User: The target is the RNase H type-1 domain-containing protein from Platanthera zijinensis, and the binder is a nanobody.
Target sequence: MENINCSTVFPSTRYWGTNRPDRPSLSIFWCPPPLDWIKINVDGVVFPNNCAGIGVVVRNHRGDVQLVVGSGFLHWDPGQVELAALRSLRRLLSPDMLAAKCVIIEGDCKNVLEFCRTSMHRATWSDANFMAEDLSFLAELNQVMFRHIPREANRLADFCAKFGSTNDFV
Starting nanobody, the first baseline: QVQLVESGGGLVQAGGSLRLSCVVSGSISDDVAMGWYRQAPGKQRELVAAILDEEIKIYVDSVKGRFTISKDNAKKTVYLQMNSLKPEDTADYFCNLYDFERGNAVVWGQGTQVTVSS

Here is the predicted structure of the unmutated complex.
Amino acid sequence: MENINCSTVFPSTRYWGTNRPDRPSLSIFWCPPPLDWIKINVDGVVFPNNCAGIGVVVRNHRGDVQLVVGSGFLHWDPGQVELAALRSLRRLLSPDMLAAKCVIIEGDCKNVLEFCRTSMHRATWSDANFMAEDLSFLAELNQVMFRHIPREANRLADFCAKFGSTNDFV
Amino acid sequence: QVQLVESGGGLVQAGGSLRLSCVVSGSISDDVAMGWYRQAPGKQRELVAAILDEEIKIYVDSVKGRFTISKDNAKKTVYLQMNSLKPEDTADYFCNLYDFERGNAVVWGQGTQVTVSS
Repeated sequence: MENINCSTVFPSTRYWGTNRPDRPSLSIFWCPPPLDWIKINVDGVVFPNNCAGIGVVVRNHRGDVQLVVGSGFLHWDPGQVELAALRSLRRLLSPDMLAAKCVIIEGDCKNVLEFCRTSMHRATWSDANFMAEDLSFLAELNQVMFRHIPREANRLADFCAKFGSTNDFV
Repeated sequence: QVQLVESGGGLVQAGGSLRLSCVVSGSISDDVAMGWYRQAPGKQRELVAAILDEEIKIYVDSVKGRFTISKDNAKKTVYLQMNSLKPEDTADYFCNLYDFERGNAVVWGQGTQVTVSS
């Protein structure tokens, strides 16, 4: 029940938006978190004209969407844009979300997630002091896990980021 | 040349329902994303719902639970089922088609008016 192995624990995720899964599939899919946990998927996109967007999706153990956010701005660096999606969680998480037993944060940029994992416990350092302050709220969660996932498993957050690049929405 | 034609708007009492349709004509791939936007008089156009496929849909908070977006690839049609309509839903409703390679390259329809009377 506290197992987060998507391929063996949550086979019912194959029914989301499809009614014809009778062919073999090698695709990676998103899996819901355990009961009393939440899962947060983040993504950032940058287009050739430097239109950028971030997407954030919060889902519960049934896969019910509790929050979707898209937001746009100008930026050239995809890594910084994805990091901006993680920073946005400071203003987006409700008290109920902060009280979850565990928050799983997923994204498709491994380096950004590793930076966040190592930086959330650093209160001060000169070159990254602003970023550490932006991420210190994550240490207030009961438990947090960062998971690097394939882009194919992050489709809803990617969709939110793309639409966020055109118009902000909550 | 791709064209989008919306239909299904009209006048409805609060609490009522409408179903909007957006028919795509021209040659498109099955992988295009489509959205519904609305614009009330004097306001900016805002996203209402978007769909890539039956697994990937988004709704803004103001319509979640009341509106349902769906797609019929065989008919090249996107639907917006609007239930429990409120006077605040009064607007011109537009569908669009997204080109993710450009991020802002869209094809827009001409719109269909929805008026919800109290």
Every statement here about structure or binding is a plausible estimate from a structure prediction model, not a laboratory result. The first mutant has two changes: glutamate 55 to aspartate in CDR2 and tyrosine 98 to valine in CDR3. What did the old residues do, and how does the mutant fare?

Expert: In the baseline, the binder's Glu55 forms a salt bridge with the target's Arg155, while Tyr98 only grazes the target's Phe163. The double mutant is predicted to strengthen binding, so both changes are carried forward. Asp55 now makes only slight contact with Arg155, but Val98 sits firmly against Phe163, and the binder's Asn96 gains a hydrogen bond to the target's Asn167 as the pose shifts. A compact, greasy valine plausibly suits a phenylalanine, though the two changes aren't separated.

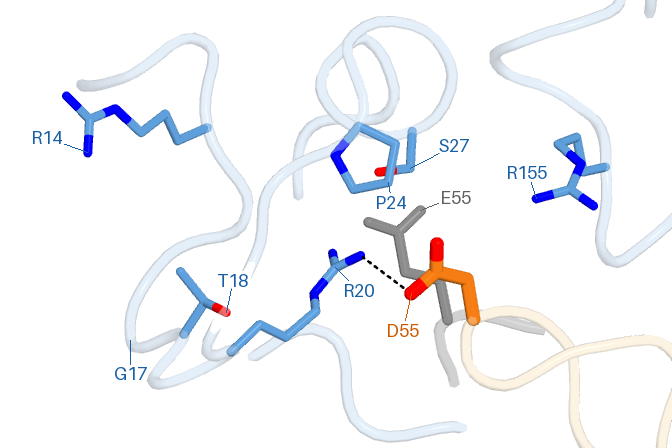
Glutamate 55 to aspartate, with the old side chain gray, the new one orange and target residues blue, including Arg14, Arg20 and Arg155. The close-ups each come from a single predicted structure, whose polar contacts are dashed; the text follows the consensus of the predictions, so the two can differ.

User: On that new baseline, what about alanine 50 to tryptophan together with isoleucine 58 to threonine, both in CDR2?

Expert: Both old residues lie on the target's aromatic patch: Ala50 against Phe159 and Phe163, Ile58 against Phe159 and Phe169. This mutant is predicted to weaken binding by a wide margin, and the baseline stays. The model doesn't settle on a placement for it, so there are no new contacts to read. One change adds a great deal of bulk and the other swaps a greasy side chain for a smaller, more polar one; either could plausibly hurt, and the pair can't say which does.

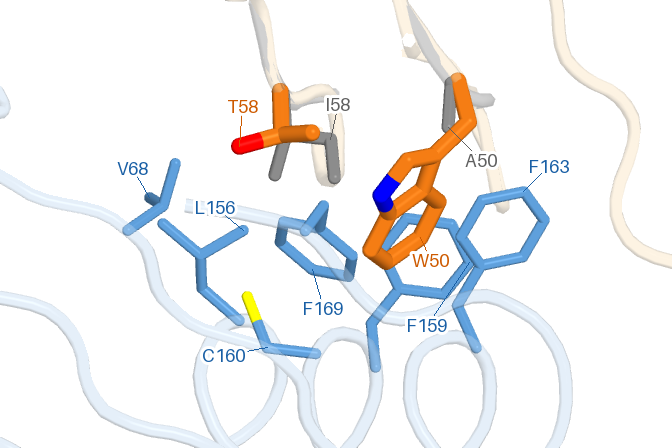
Isoleucine 58 to threonine and alanine 50 to tryptophan, laid onto the earlier pose, near target residues Phe159, Phe163 and Phe169.

User: Next, leucine 52 to alanine and lysine 57 to arginine, again in CDR2. What do those positions touch?

Expert: Leu52 rests on the target's Phe159, and Lys57 has a marginal contact with the target's Leu156. By the score, the mutant is far inferior to the baseline, which is kept. Ala52 still reaches Phe159, but Arg57 holds no lasting contact, and the shifted pose loses the hydrogen bond between the binder's Asn96 and the target's Asn167. Alanine offers less greasy surface than leucine, which may contribute, but the blame can't be divided between the two changes.

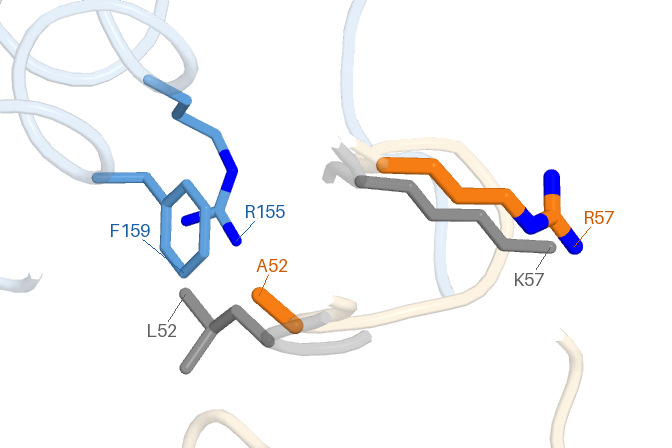
Leucine 52 to alanine and lysine 57 to arginine, with target residues Arg155 and Phe159.

User: Now isoleucine 56 to leucine in CDR2, with phenylalanine 100 to tyrosine in CDR3. One is a swap of similar shapes, the other adds a hydroxyl.

Expert: Ile56 lies against the target's Arg155, Leu156 and Phe159; Phe100 covers the target's Lys162 and Phe163. The pair is predicted to boost binding, and the mutant becomes the baseline. Oddly, the listed contacts shrink: Leu56 keeps Arg155 and Leu156, Tyr100 keeps Lys162, and the binder's Val98 lets go of Phe163. The contacts therefore don't explain the gain, and neither change can claim it alone.

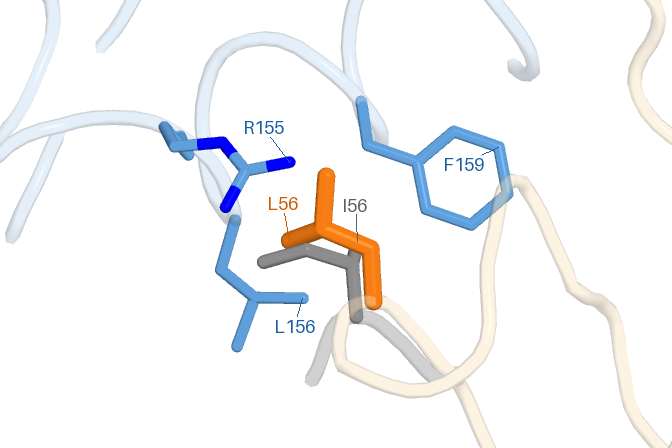
Isoleucine 56 to leucine, beside target residues Arg155, Leu156 and Phe159.

User: With Leu56 and Tyr100 in place, try lysine 57 to threonine in CDR2 and valine 106 to alanine in CDR3.

Expert: Lys57 has only a fleeting contact with the target's Leu156, whereas Val106 nestles against the target's Thr166. The mutant is predicted to diminish binding, and the baseline is unchanged. Neither Thr57 nor Ala106 keeps a stable contact, and the binder adopts a different pose. Both new side chains are smaller, so lost reach is a reasonable guess, without telling which change matters more.

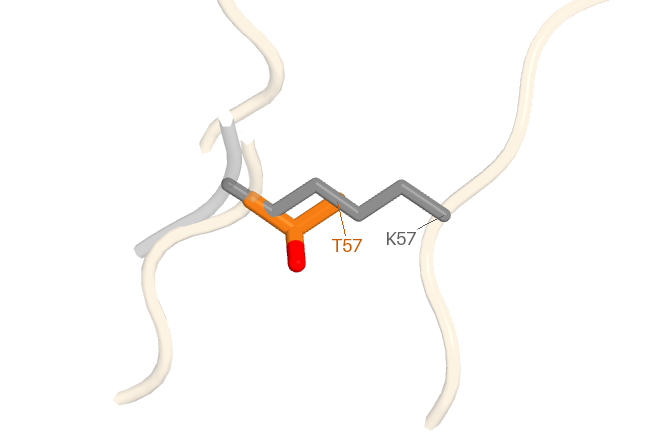
Lysine 57 to threonine, with the old binder laid onto the new pose and no target residue close enough to be drawn.

User: Tyrosine 100 to glutamate is a single change in CDR3. Tyr100 lies on the target's Lys162, so could a negative charge do better there?

Expert: It is predicted to be very harmful, and Tyr100 stays. Glu100 does form the salt bridge with Lys162, but it also comes near the target's Asp158, which carries the same negative charge. As the pose shifts, the binder's Asp31 loses its own salt bridge with Lys162, and Lys64 loses its hydrogen bond to the backbone of the target's Val65. Some contacts appear elsewhere, including Val98 against Phe47, yet the likely lesson is that one new charge pair doesn't repay repulsion and lost partners.

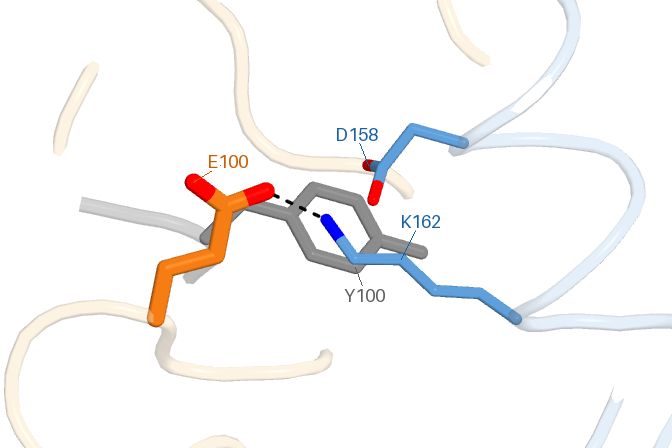
Tyrosine 100 to glutamate, with the old binder laid onto the new pose, near target residues Asp158 and Lys162.

User: What about aspartate 31 to glutamate in CDR1, combined with leucine 56 to tyrosine in CDR2?

Expert: Asp31 holds a salt bridge with the target's Lys162, and Leu56 covers the target's Arg155 and Leu156. Together the changes are predicted to weaken binding severely, so the baseline remains. No reliable placement emerges, leaving the new contacts unknown. Glutamate keeps the charge but is longer; tyrosine is bulkier than leucine and aromatic. Size is a possible problem at either position, and this mutant can't tell them apart.

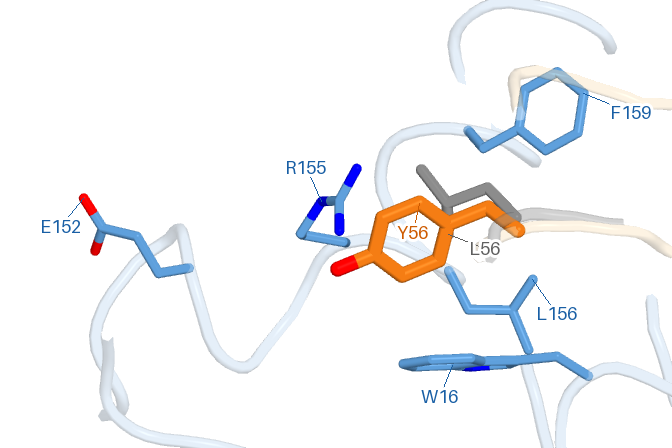
Leucine 56 to tyrosine, laid onto the earlier pose, near target residues Trp16, Arg155, Leu156 and Phe159.

User: Back to the baseline, with one change in CDR1: alanine 33 to phenylalanine. Would another aromatic ring suit the target's phenylalanines?

Expert: Ala33 already sits against two of them, Phe159 and Phe163. The change is predicted to be strongly harmful, and alanine is retained. The model can't place this mutant with confidence, so the contacts of Phe33 are unknown. The likely reason is size: a small residue fits against those rings, and a large one may not have room.

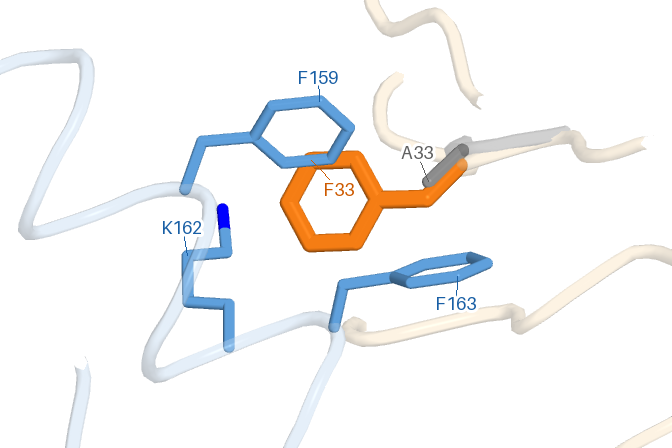
Alanine 33 to phenylalanine, laid onto the earlier pose, near target residues Phe159, Lys162 and Phe163.

User: Glutamate 54 to isoleucine, in CDR2. Does Glu54 do anything in the baseline?

Expert: It has no lasting contact with the target. Even so, the mutant is far inferior by the score, and Glu54 is kept. Ile54 makes no stable contact either, but the whole pose differs. The contacts don't explain so large a loss; they show only that a residue without a clear partner isn't necessarily free to change.

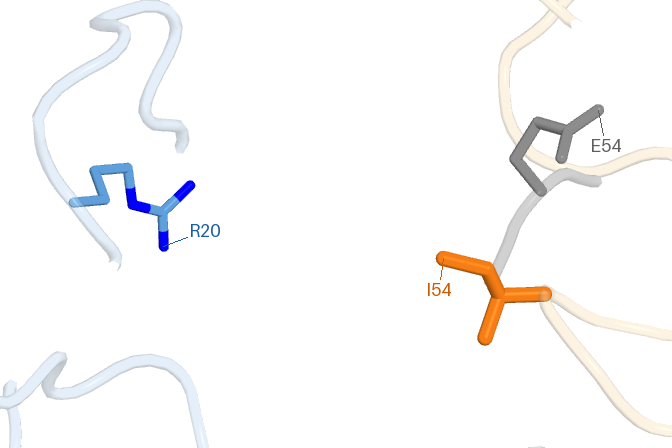
Glutamate 54 to isoleucine, with target residue Arg20.

User: Then leucine 52 to phenylalanine in CDR2, along with asparagine 104 to leucine in CDR3.

Expert: Leu52 lies on the target's Phe159, and Asn104 on the target's Phe47. This pair is predicted to weaken binding, and the baseline holds. Phe52 still meets Phe159, while Leu104 keeps Phe47 and adds Cys51 and Thr166. More contact comes with a poorer prediction, so the contact list doesn't account for the result, and the two changes remain unseparated.

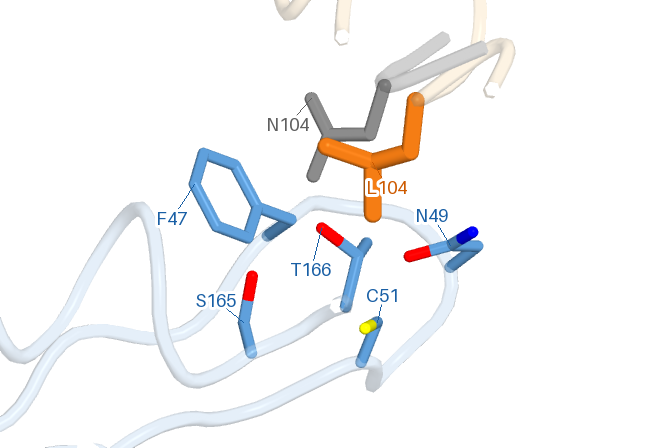
Asparagine 104 to leucine, near target residues Phe47, Cys51 and Thr166.

User: Leucine 56 to tyrosine appeared earlier beside a change at Asp31. What happens when it is made alone?

Expert: Leu56 again starts out against the target's Arg155 and Leu156. On its own, the change is predicted to be severely harmful, and leucine stays. The mutant has no dependable pose to inspect. Tyrosine's larger, more polar side chain is a plausible cause. This shows that tyrosine 56 is enough to spoil the prediction, while leaving the effect of glutamate 31 open.

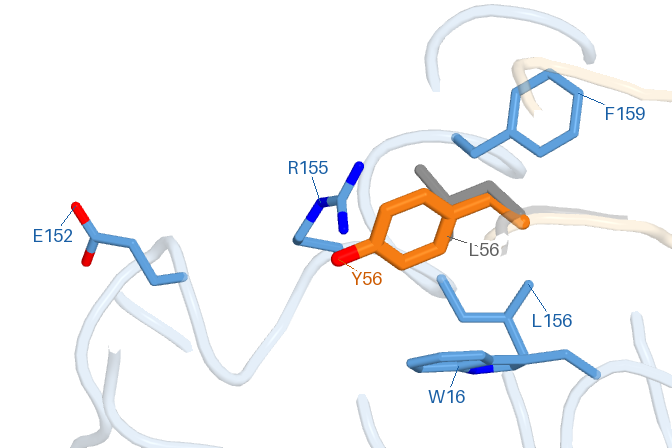
Leucine 56 to tyrosine as a single change, laid onto the earlier pose, near target residues Trp16, Glu152, Arg155 and Phe159.

User: Aspartate 55 to glycine, also alone in CDR2. What is Asp55 doing by now?

Expert: In the current baseline it forms a salt bridge with the target's Arg155. Removing its side chain is predicted to diminish binding greatly, so aspartate is kept. Gly55 has no stable contact, and the binder settles in a different pose. Glycine has no charge to offer the arginine, which probably explains at least part of the loss.

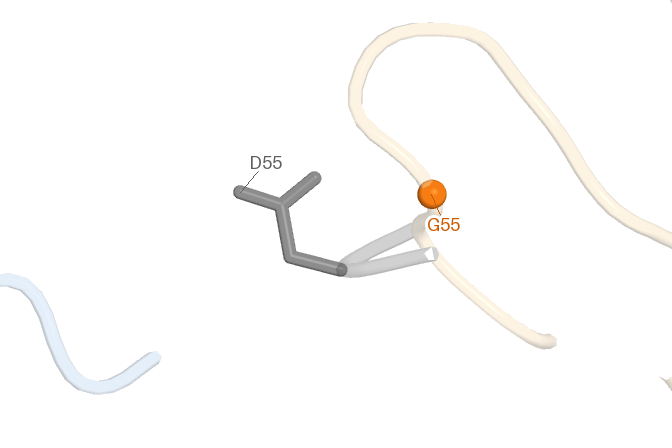
Aspartate 55 to glycine, with the old binder laid onto the new pose and no target residue close enough to be drawn.

User: Leucine 56 to tryptophan, then: a larger side chain, but less polar than tyrosine.

Expert: The contacts at stake are the same, Leu56 with the target's Arg155 and Leu156. This mutant too is predicted to bind far more weakly, and the baseline doesn't move. Its pose is too uncertain for contacts to be assigned. Since both large aromatic residues fail here in the predictions while leucine is accepted, bulk is the likelier problem than polarity.

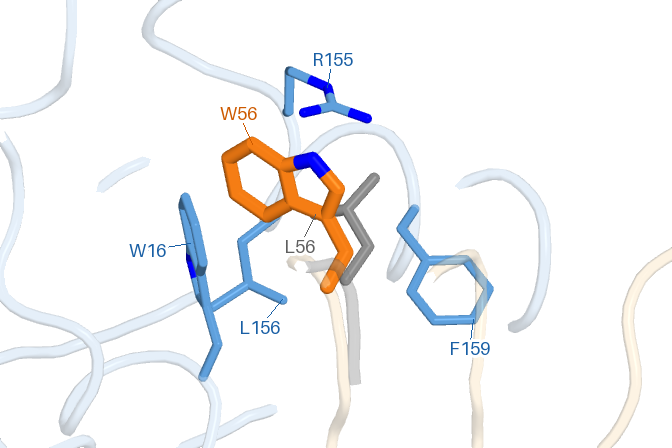
Leucine 56 to tryptophan, laid onto the earlier pose, near target residues Trp16, Arg155, Leu156 and Phe159.

User: Two CDR2 changes together: aspartate 55 to glutamine and isoleucine 58 to methionine.

Expert: Asp55 pairs with the target's Arg155, and Ile58 fills in against the target's Phe159, Cys160 and Phe169. The mutant is inferior by a large margin, and neither change is adopted. With no trustworthy placement, its contacts can't be described. Glutamine is polar but uncharged, so losing the charge pairing is a fair suspicion; methionine's share is unknown.

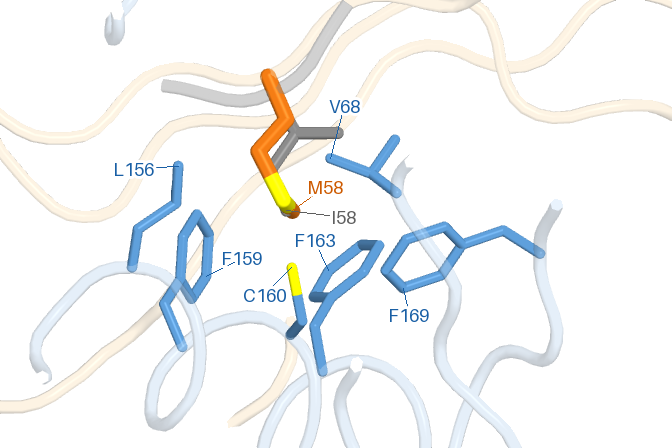
Isoleucine 58 to methionine, laid onto the earlier pose, near target residues Phe159, Cys160, Phe163 and Phe169.

User: Position 52 once more, now leucine 52 to asparagine as a single change. It puts a polar side chain where Leu52 touches the target's Phe159.

Expert: It is predicted to strengthen binding, and Asn52 joins the baseline. Asn52 still lies against Phe159. The pose shifts: the binder's Glu54 gains a salt bridge with Arg155 as Asp53 loses its own, and Ala33 and Ala50 move off Phe159. The new Glu54 pairing may help, but it replaces another salt bridge, so the contacts explain the gain only in part.

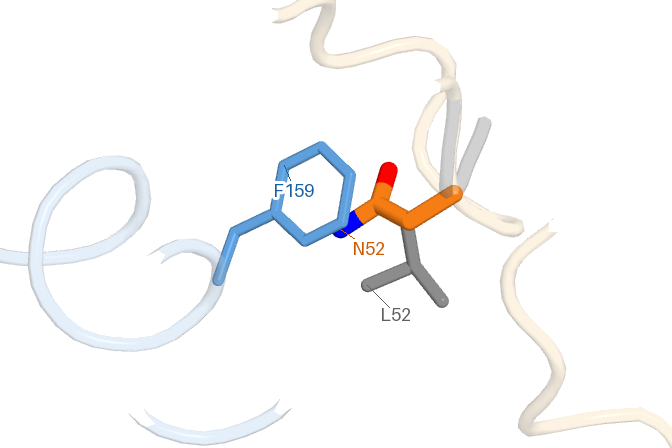
Leucine 52 to asparagine, beside target residue Phe159.

User: Which design comes out best overall?

Expert: The one carrying Asn52, Asp55, Leu56, Val98 and Tyr100, which is predicted to bind far more strongly than the starting nanobody.
Best design: QVQLVESGGGLVQAGGSLRLSCVVSGSISDDVAMGWYRQAPGKQRELVAAINDEDLKIYVDSVKGRFTISKDNAKKTVYLQMNSLKPEDTADYFCNLVDYERGNAVVWGQGTQVTVSS

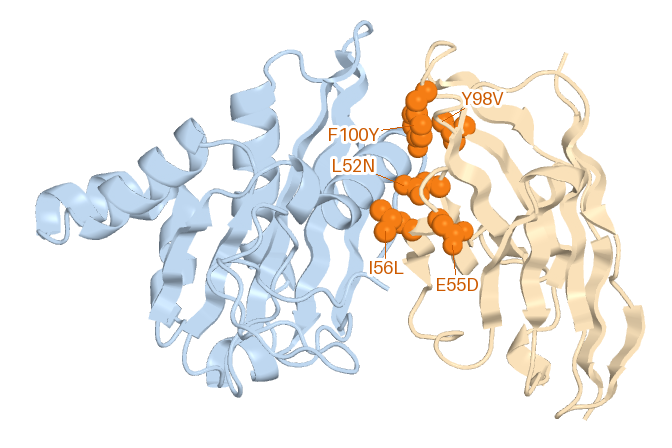
The whole final complex, with the target pale blue, the binder pale orange and the side chains that differ from the start as orange spheres.

User: What, then, does this target want from a binder?

Expert: The predictions favor a snug, mostly greasy surface over the target's Phe159, Phe163 and Phe169, framed by well-placed charges.

Small or aliphatic side chains suit the center. Ala33 should stay small, since phenylalanine alone is predicted to be very harmful. Position 56 accepts isoleucine or leucine, but not tyrosine or tryptophan. Ala50 and Ile58 are best left alone, though their replacements were tried only in pairs. At position 52, asparagine is favored over leucine; alanine and phenylalanine appeared only in losing pairs.

The target's Arg155 calls for acidic partners. Glu54 fills that role in the final model, as Asp53 and Asp55 do in earlier ones, and losing the acid at 54 or 55 is predicted to cost a great deal. Asp31 pairs with the target's Lys162.

At position 100, an aromatic residue is favored over glutamate, which brings a negative charge near Asp158. In the final model, Tyr100 lies on Phe47 and Lys162, and its side chain hydrogen-bonds to the backbone of Lys162 and Phe163. Val106 against Thr166 and Asn104 against Phe47 complete the CDR3 edge; the changes there lost only in company, so their importance is less certain.

What to avoid, then, is bulk at 33 and 56, loss of acid at 54 and 55, and the assumption that more contacts mean a better prediction.